# Designing a minibinder against RsfS

The binder covers a mixed surface on RsfS, the bacterial ribosomal silencing factor. An aromatic loop, the face of a sheet and a helical stretch supply hydrophobic side chains, with acidic residues along the border and the C-terminal tail close by.

Target sequence: MQNRIDNITNSLDKNKAEGIEVFDLRAKNYFVEYAIIASSLGPRHTAALLNHLKDDLKPAEKFNNVDESGDWIVVDLGDILIHIMTPEYRVKYDMESFLSALATGKEGEDGEVL

Starting binder, 75 residues: NKRRLLARVRITLRENGAEYVVELYYEERKGFIVIVKVGDKVIEVSNLTYLKALDLIFKLKKNPEEVTAEVEKEQ

The predicted pose of the binder on its target:
């Protein structure tokens, strides 16, 4: 598992993604074990990071699903999710707080995830 | 298989204290499912991709009243 996470974060880092964070979701029994989030500079860079992941990780990794909505891409590797977003999207949706709440299993008033 | 609860989000409107409970599920034949509960209303949106389910949840967190009305209109 750690080698696979390192391969992903190394691909993202060498291709100039920023703010790379890894969340362990196993305590909350989510549909994946880990989530990785990284910032792109804009829509073209978001698409480029996805292509680099495909080049760097295939065929060892199976890309079960890739969903794209403008400057937000979600890659599902089965047991690992990868979010690629612009900083604007990360702030707008407060993605780190969502993933952190999943990782800790904490319940709150607004925006809490169980 | 069975519907699996993945996340629950509670949203309380400051203006009137109305409480929205938004739940994320996965069910093999329905994909990702977002359920919105407010008062006596229970609204289910199914057959979502993960990204679309998250987008809906984040929209609900920001504007629960408006987004709930939009989802109801589309039902």
């Amino acid at each position: 598992m750690q080698n696979r996470i390192d391969n992903i974060t190394n691909s993202l880092d060498k291709n100039k993604a920023e703010g790379i964070e890894v969340f362990d979701l196993r305590a909350k029994n989510y549909f994946v074990e880990y989530a990785i989030i990284a910032s792109s500079l804009g829509p073209r860079h978001t698409a480029a990071l996805l292509n680099h992941l495909k080049d760097d990780l295939k065929p060892a990794e199976k890309f079960n699903n890739v969903d794209e909505s403008g400057d937000w891409i979600v890659v599902d590797l089965g047991d690992i999710l990868i979010h690629i977003m612009t900083p604007e999207y990360r702030v707008k949706y407060d993605m780190e707080s969502f993933l952190s709440a999943l990782a800790t299993g904490k319940e709150g008033e607004d925006g809490e995830v169980l | 298989n069975k519907r699996r609860l993945l996340a629950r989000v509670r949203i309380t409107l400051r203006e009137n204290g109305a409480e929205y409970v938004v739940e994320l599920y996965y069910e093999e034949r329905k994909g990702f499912i977002v359920i919105v509960k407010v008062g006596d209303k229970v609204i289910e949106v199914s057959n979502l991709t993960y990204l679309k389910a998250l987008d809906l949840i984040f929209k609900l967190k920001k504007n629960p009243e408006e987004v709930t009305a939009e989802v109801e209109k589309e039902q």

All structures and binding outcomes here come from computational prediction, and none is measured. Each round mutates the current lead, the best design so far, and is compared with it. Mutations always refer to the binder.

## Strand 1 and the aromatic loop

Round 1 combines L6I on strand 1 with F32Y on strand 3. Binder L6 rests against target Y30 and F31, and binder F32 against target F31. Relative to the starting design, the variant is predicted to bind far worse. The complex cannot be modelled reliably, so there are no new contacts to read and no way to divide the blame.

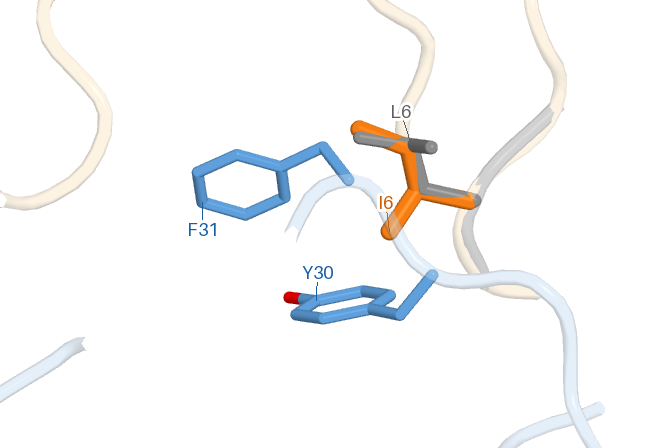
L6I beside target Y30 and F31, with the old side chain gray, the new one orange and target residues blue. Each close-up shows one of several predicted models, with close polar atoms joined by dashes; a bond that most other predictions lack is treated as absent in the text.

Round 2 tries L6I with L24I on strand 2 and L54M on helix 1. Besides the loop contacts of binder L6, L24 grazes target Y30 and L54 lies against target W72 and F98. The predicted verdict is destabilizing for binding. M54 keeps its partners, but I6 retains only target F31 and I24 loses touch. The binder moves, giving up hydrogen bonds to target N29 and Y30 and a salt bridge to E112. Branching close to the backbone may leave the isoleucines poorly shaped to reach the loop.

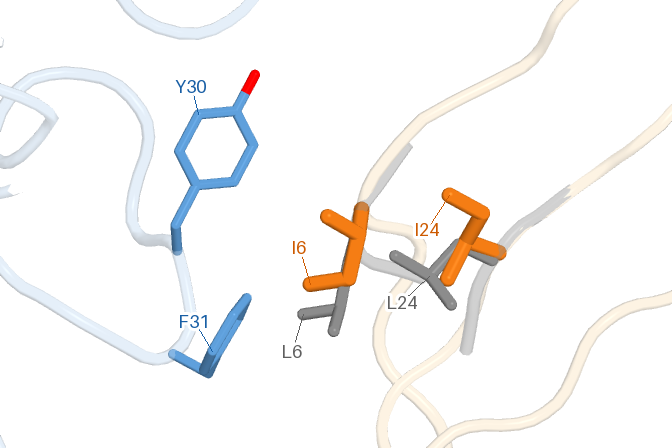
L6I and L24I with target Y30 and F31.

Round 3 makes A7R on strand 1, where alanine only brushes target L102 and V113. The variant shows a predicted gain in affinity and becomes the current lead. R7 forms salt bridges with target D94 and D110 and lies along F98. The binder settles differently: its R8 makes backbone hydrogen bonds to target G108 and D110, and its L6 reaches target L102, although R4 and R10 lose their earlier polar contacts. A long, positive side chain plausibly suits a spot where acids flank an aromatic ring.

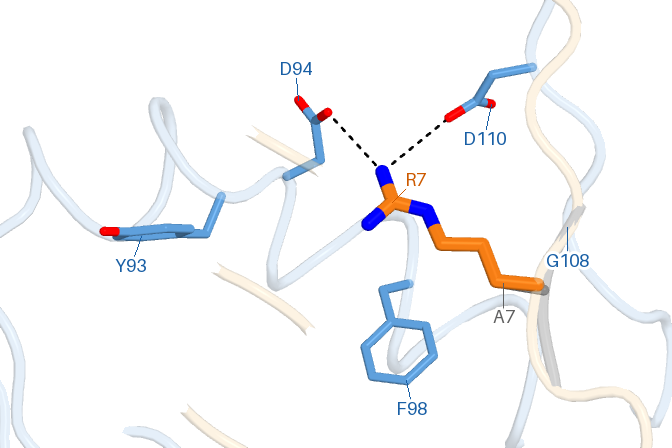
A7R among target Y93, D94, F98, G108 and D110.

## The sheet face

Round 4 tests Y50L on helix 1. The tyrosine contacts target F31, V74, L81, H83 and F98, and hydrogen-bonds to H83. For this binder, Y50L is predicted to hinder binding. Leucine keeps only target F31 and F98, and new contacts from binder T49 and K52 to target D67 do not compensate. Reaching the sheet seems to take the length of the ring and its hydroxyl.

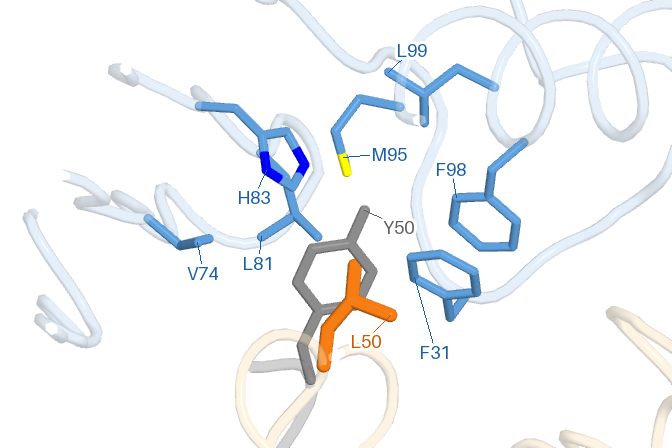
Y50L with target F31, V74, L81, H83 and F98.

## Strand 1 and the target's tail

Round 5 brings together L6F, R10H and I11V. Binder L6 touches target Y30, F31 and L102; R10 has a salt bridge to target E109 and backbone bonds to D110 and E112; I11 meets target L114. The mutant's predicted binding is diminished. Those partners all remain, and F6 adds a backbone bond to target G108, but H10 offers E109 only a hydrogen bond. Losing the charge pair may matter, though the contacts do not settle the cause.

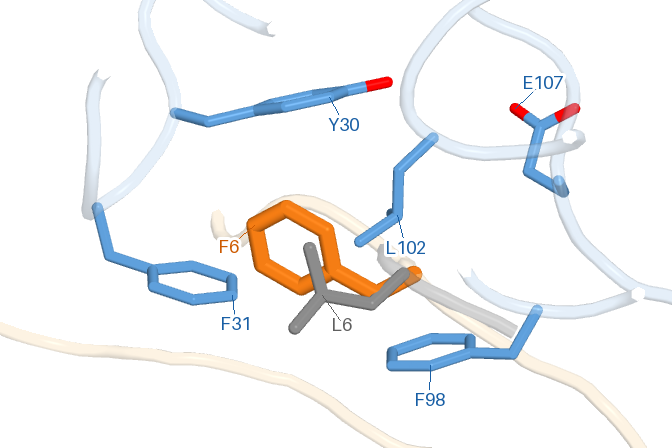
L6F near target Y30, F31, F98, L102 and E107.

Round 6 pairs R7F with L13V. Binder R7 bridges target D94 and D110 beside F98, while L13 leans on target L114. Under these mutations, predicted affinity goes down sharply. F7 touches target F98 and G111 but cannot pair with the acids, and V13 falls out of contact. The binder shifts and loses the backbone bonds made by its R8. Either substitution could have loosened the hold on the tail.

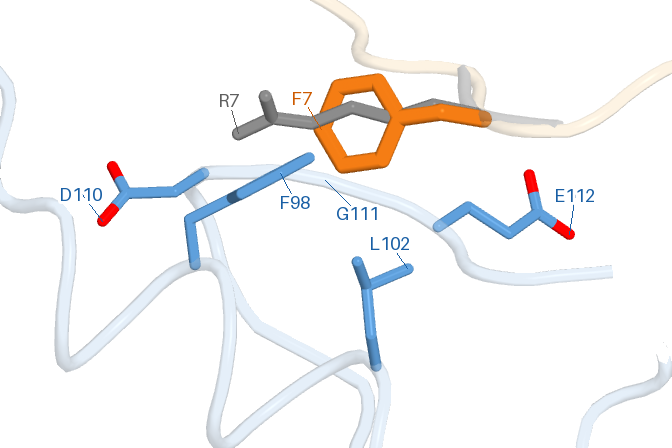
R7F with target F98, L102, D110, G111 and E112.

Round 7 changes the same bridging arginine alone, with R7Q. Relative to the current lead, the variant is predicted to bind about the same. Q7 stays against target F98 and hydrogen-bonds to Y30, while binder R4 regains its bonds to target N29 and Y30. These gains appear to offset the lost salt bridges and R8 backbone bonds, so positive charge is not essential here. The lead keeps R7.

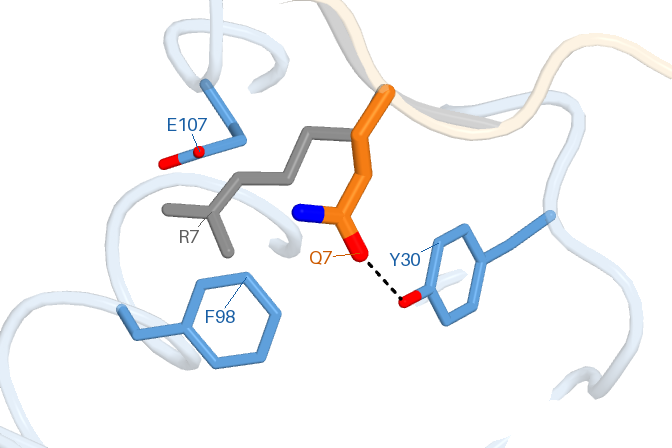
R7Q beside target Y30, F98 and E107.

## Helix 1 and the region around target W72

Round 8 combines F32Y with L51K. Binder F32 touches target F31, and L51, on helix 1, sits against target D67, E68, S69 and W72. The predicted verdict is stabilizing for binding, and both mutations enter the lead. Y32 hydrogen-bonds to target Y30. K51 forms a salt bridge with target D67 and hydrogen bonds to S69 and the backbone of D67 and W72, while lying against W72 and V74. Lysine seems well matched, with a carbon chain for the hydrophobic residues and an amine for the polar rim, though this round cannot separate the two mutations.

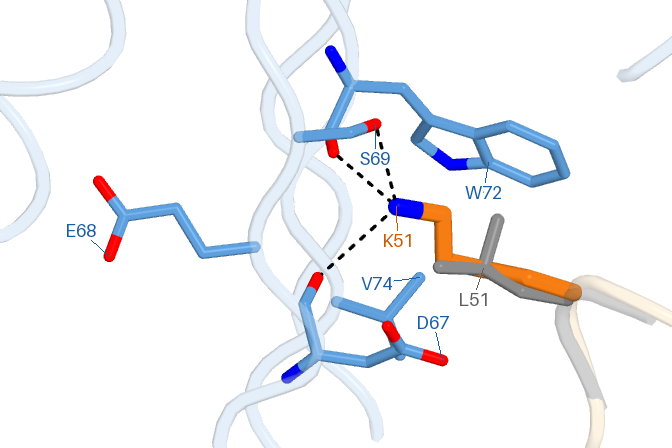
L51K with target D67, E68, S69, W72 and V74.

Round 9 makes Y26V on strand 2, S46D in a loop and L54F on helix 1. Binder Y26 contacts target Y30 and F31, S46 has no lasting partner, and L54 touches target W72, M95 and F98. The variant gives a predicted gain in affinity, and all three mutations carry forward. F54 trades target W72 for Y93 while keeping M95 and F98; V26 and D46 stay clear of the target. A larger ring may fill this hydrophobic patch better, but its contribution is not isolated.

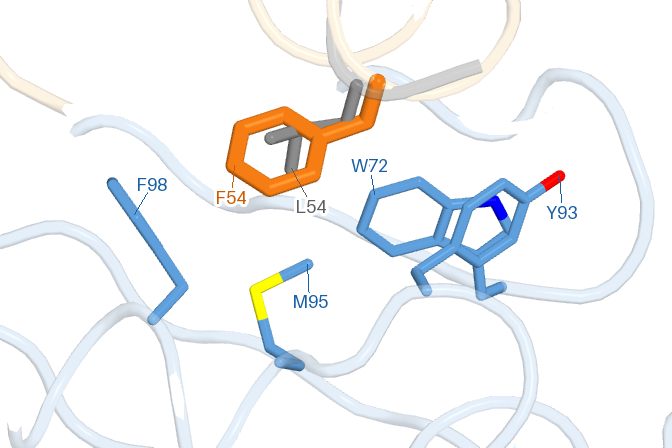
L54F among target W72, Y93, M95 and F98.

## Along the length of strand 1

Round 10 introduces L6P, T12S and K62R. Binder L6 now nestles against target Y30, F98 and L102; T12 pairs its backbone with target E112 and L114; and K62, on helix 1, skims target L114. For this binder, the set is predicted to hinder binding severely. No dependable placement emerges. Proline is the natural suspect because it lacks a backbone NH and tends to disrupt strands.

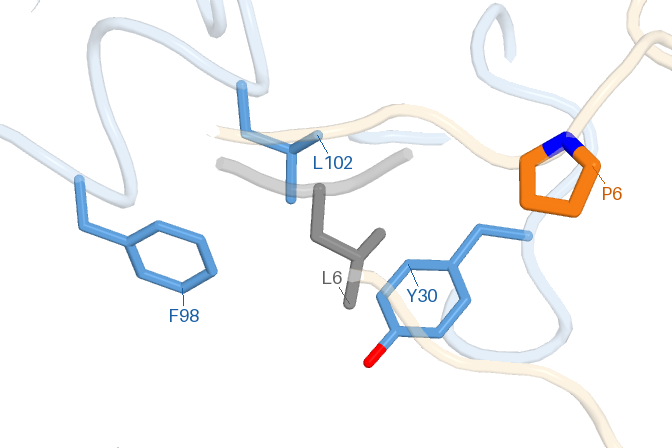
L6P beside target Y30, F98 and L102.

Round 11 tests R4Q, at an arginine that makes only glancing contact with target N29. The mutant's predicted binding is roughly preserved. Q4 hydrogen-bonds to the backbone of target N29 and F31 and touches Y30. Exposed bonds like these may do little more than replace bonds to water. The lead stays unchanged.

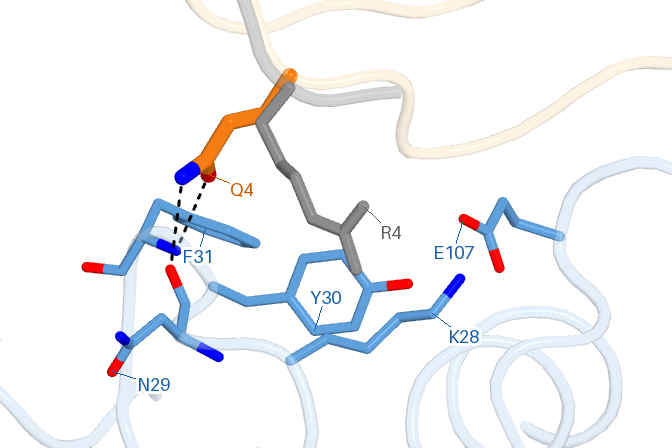
R4Q with target K28, N29, Y30, F31 and E107.

Round 12 combines R7H, I11N and V26Y. Binder R7 contacts target D94, D110 and F98, I11 rests on target L114, and V26 has no regular partner. Under this combination, predicted affinity drops steeply, and the binder's position becomes uncertain. Earlier leads carried Y26, which points toward the strand 1 changes. Histidine is shorter than arginine and mostly neutral, while asparagine removes a hydrophobic partner for target L114.

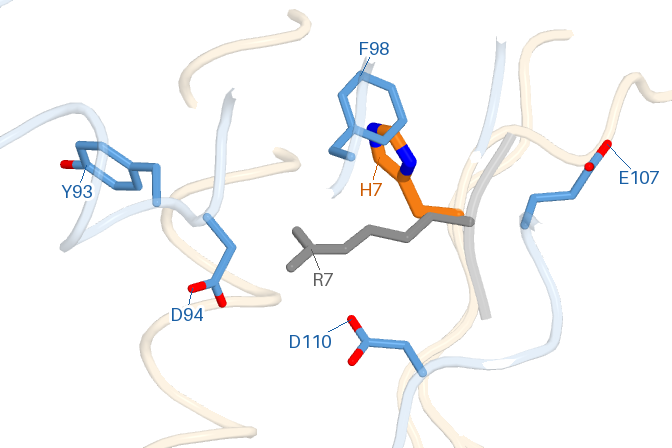
R7H near target Y93, D94, F98, E107 and D110.

## The loop at target D67

Round 13 makes K51S, replacing the lysine that engages target D67, S69, W72 and V74. Relative to the current lead, the variant is predicted to bind worse. Serine still hydrogen-bonds to target D67 and touches W72, but loses the salt bridge and the contacts with S69 and V74. This single change suggests that polarity is not enough without lysine's reach or charge.

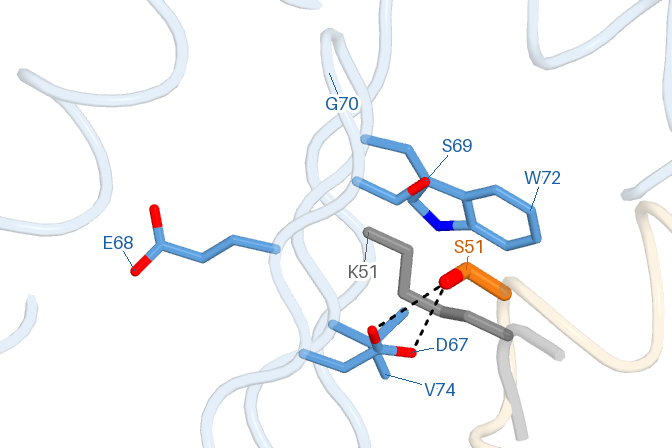
K51S with target D67, S69, W72 and V74.

Round 14 joins R4W, V9K and K51L. Binder R4 grazes target N29, V9 touches target D110, and K51 holds the D67 loop. The predicted verdict is strongly destabilizing for binding. W4 meets target N29, Y30 and F31, and K9 pairs with target D110. However, L51 cannot form the salt bridge to target D67, and binder K61 loses its bridge to target D94. The losses apparently outweigh the additions, although the contacts do not fully explain so large a drop.

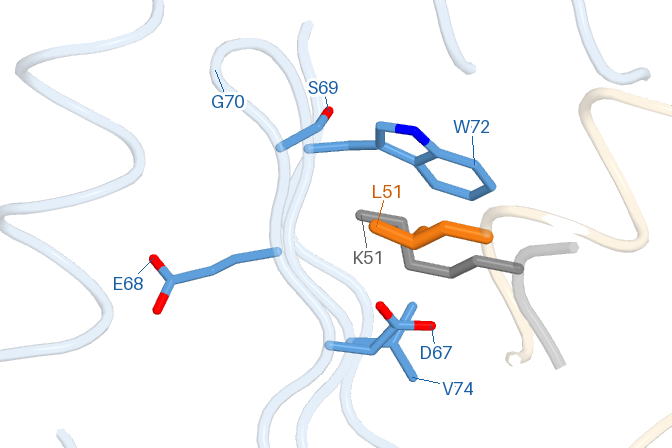
K51L with target D67, E68, S69, W72 and V74.

Round 15 tries L5D, K51W and K61R. Binder L5 lies against target E107, K51 pairs with target D67, and K61, on helix 1, bridges target D94 and E112. The variant shows a large predicted loss in affinity, with no trustworthy model of the complex. Aspartate could be repelled by the acidic tail, and tryptophan could crowd the loop, but neither is tested alone.

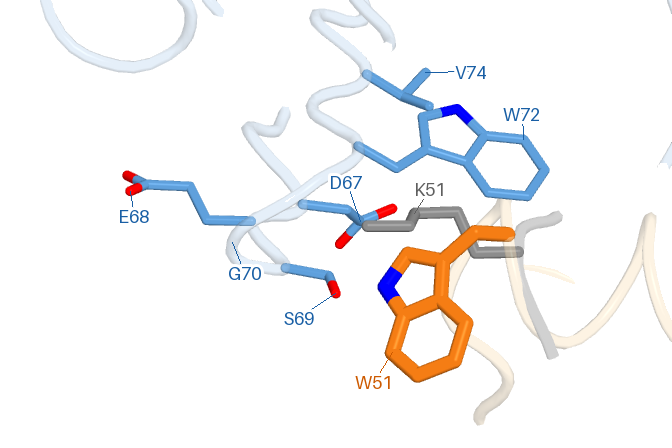
K51W beside target D67, E68, S69, W72 and V74.

Round 16 makes L13K, V38A and K51F. Binder L13 touches target L114, V38 on strand 3 is out of contact, and K51 bonds to target D67, S69 and W72. For this binder, the combination is predicted to hinder binding. F51 lies against target S69, W72 and Y93 and keeps a backbone bond to D67, but no salt bridge. K13 hardly reaches target L114. The result fits a preference for lysine at binder position 51, though the other mutations may contribute.

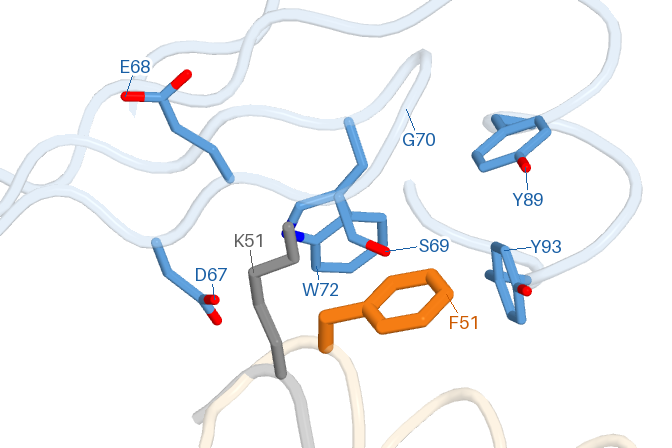
K51F with target D67, S69, W72 and Y93.

## The patch at target Y30, F98 and L102

Round 17 tests L6E, at the leucine tucked against target Y30, F98 and L102. The mutant's predicted binding is greatly diminished, and no credible bound arrangement is found. Placing a carboxylate among hydrophobic side chains, near an already acidic tail, is the likely cost.

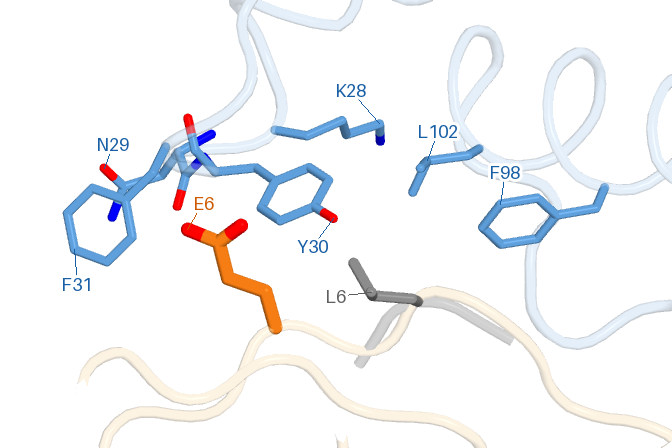
L6E near target Y30, F31, F98 and L102.

## What RsfS wants from a binder

The best design is the lead from round 9, carrying A7R, Y26V, F32Y, S46D, L51K and L54F. It is predicted to bind far better than the start, and its interface is modelled with confidence.

Final sequence: NKRRLLRRVRITLRENGAEYVVELYVEERKGYIVIVKVGDKVIEVDNLTYKKAFDLIFKLKKNPEEVTAEVEKEQ

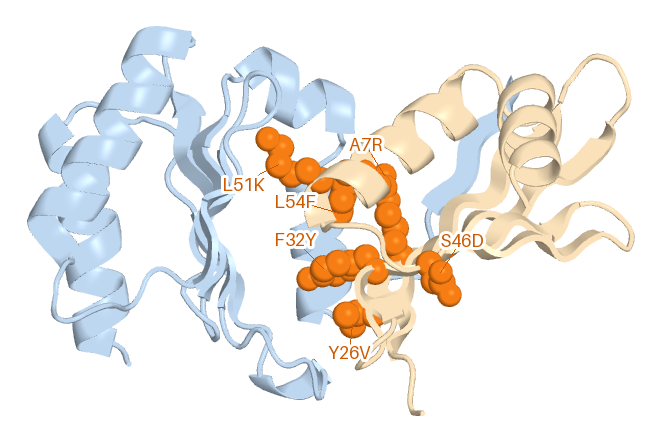
The final complex, with the target pale blue, the binder pale orange and side chains that differ from the start as orange spheres.

The predictions favor a binder whose first strand pairs backbone to backbone with the target's tail, through binder positions 8, 10, 12 and 14. That strand does best with leucine at 6 for target Y30, F98 and L102, and with hydrophobic residues at 11 and 13 for target L114. Position 7 suits a long polar side chain: arginine reaches target D94 and D110, and glutamine does about as well through other contacts.

On helix 1, the predictions favor tyrosine at 50 for target V74, L81 and H83, and lysine at 51 for target D67, S69 and W72. The best design also has phenylalanines at 54 and 58 against the target's helical surface around Y93, D55 hydrogen-bonded to that tyrosine, and K61 paired with target D94 and E112.

The clearest changes to avoid are glutamate at binder position 6, leucine at 50 and serine at 51. Evidence from combined mutations also argues, less firmly, against proline in strand 1, rings at 7 and hydrophobic replacements at 51.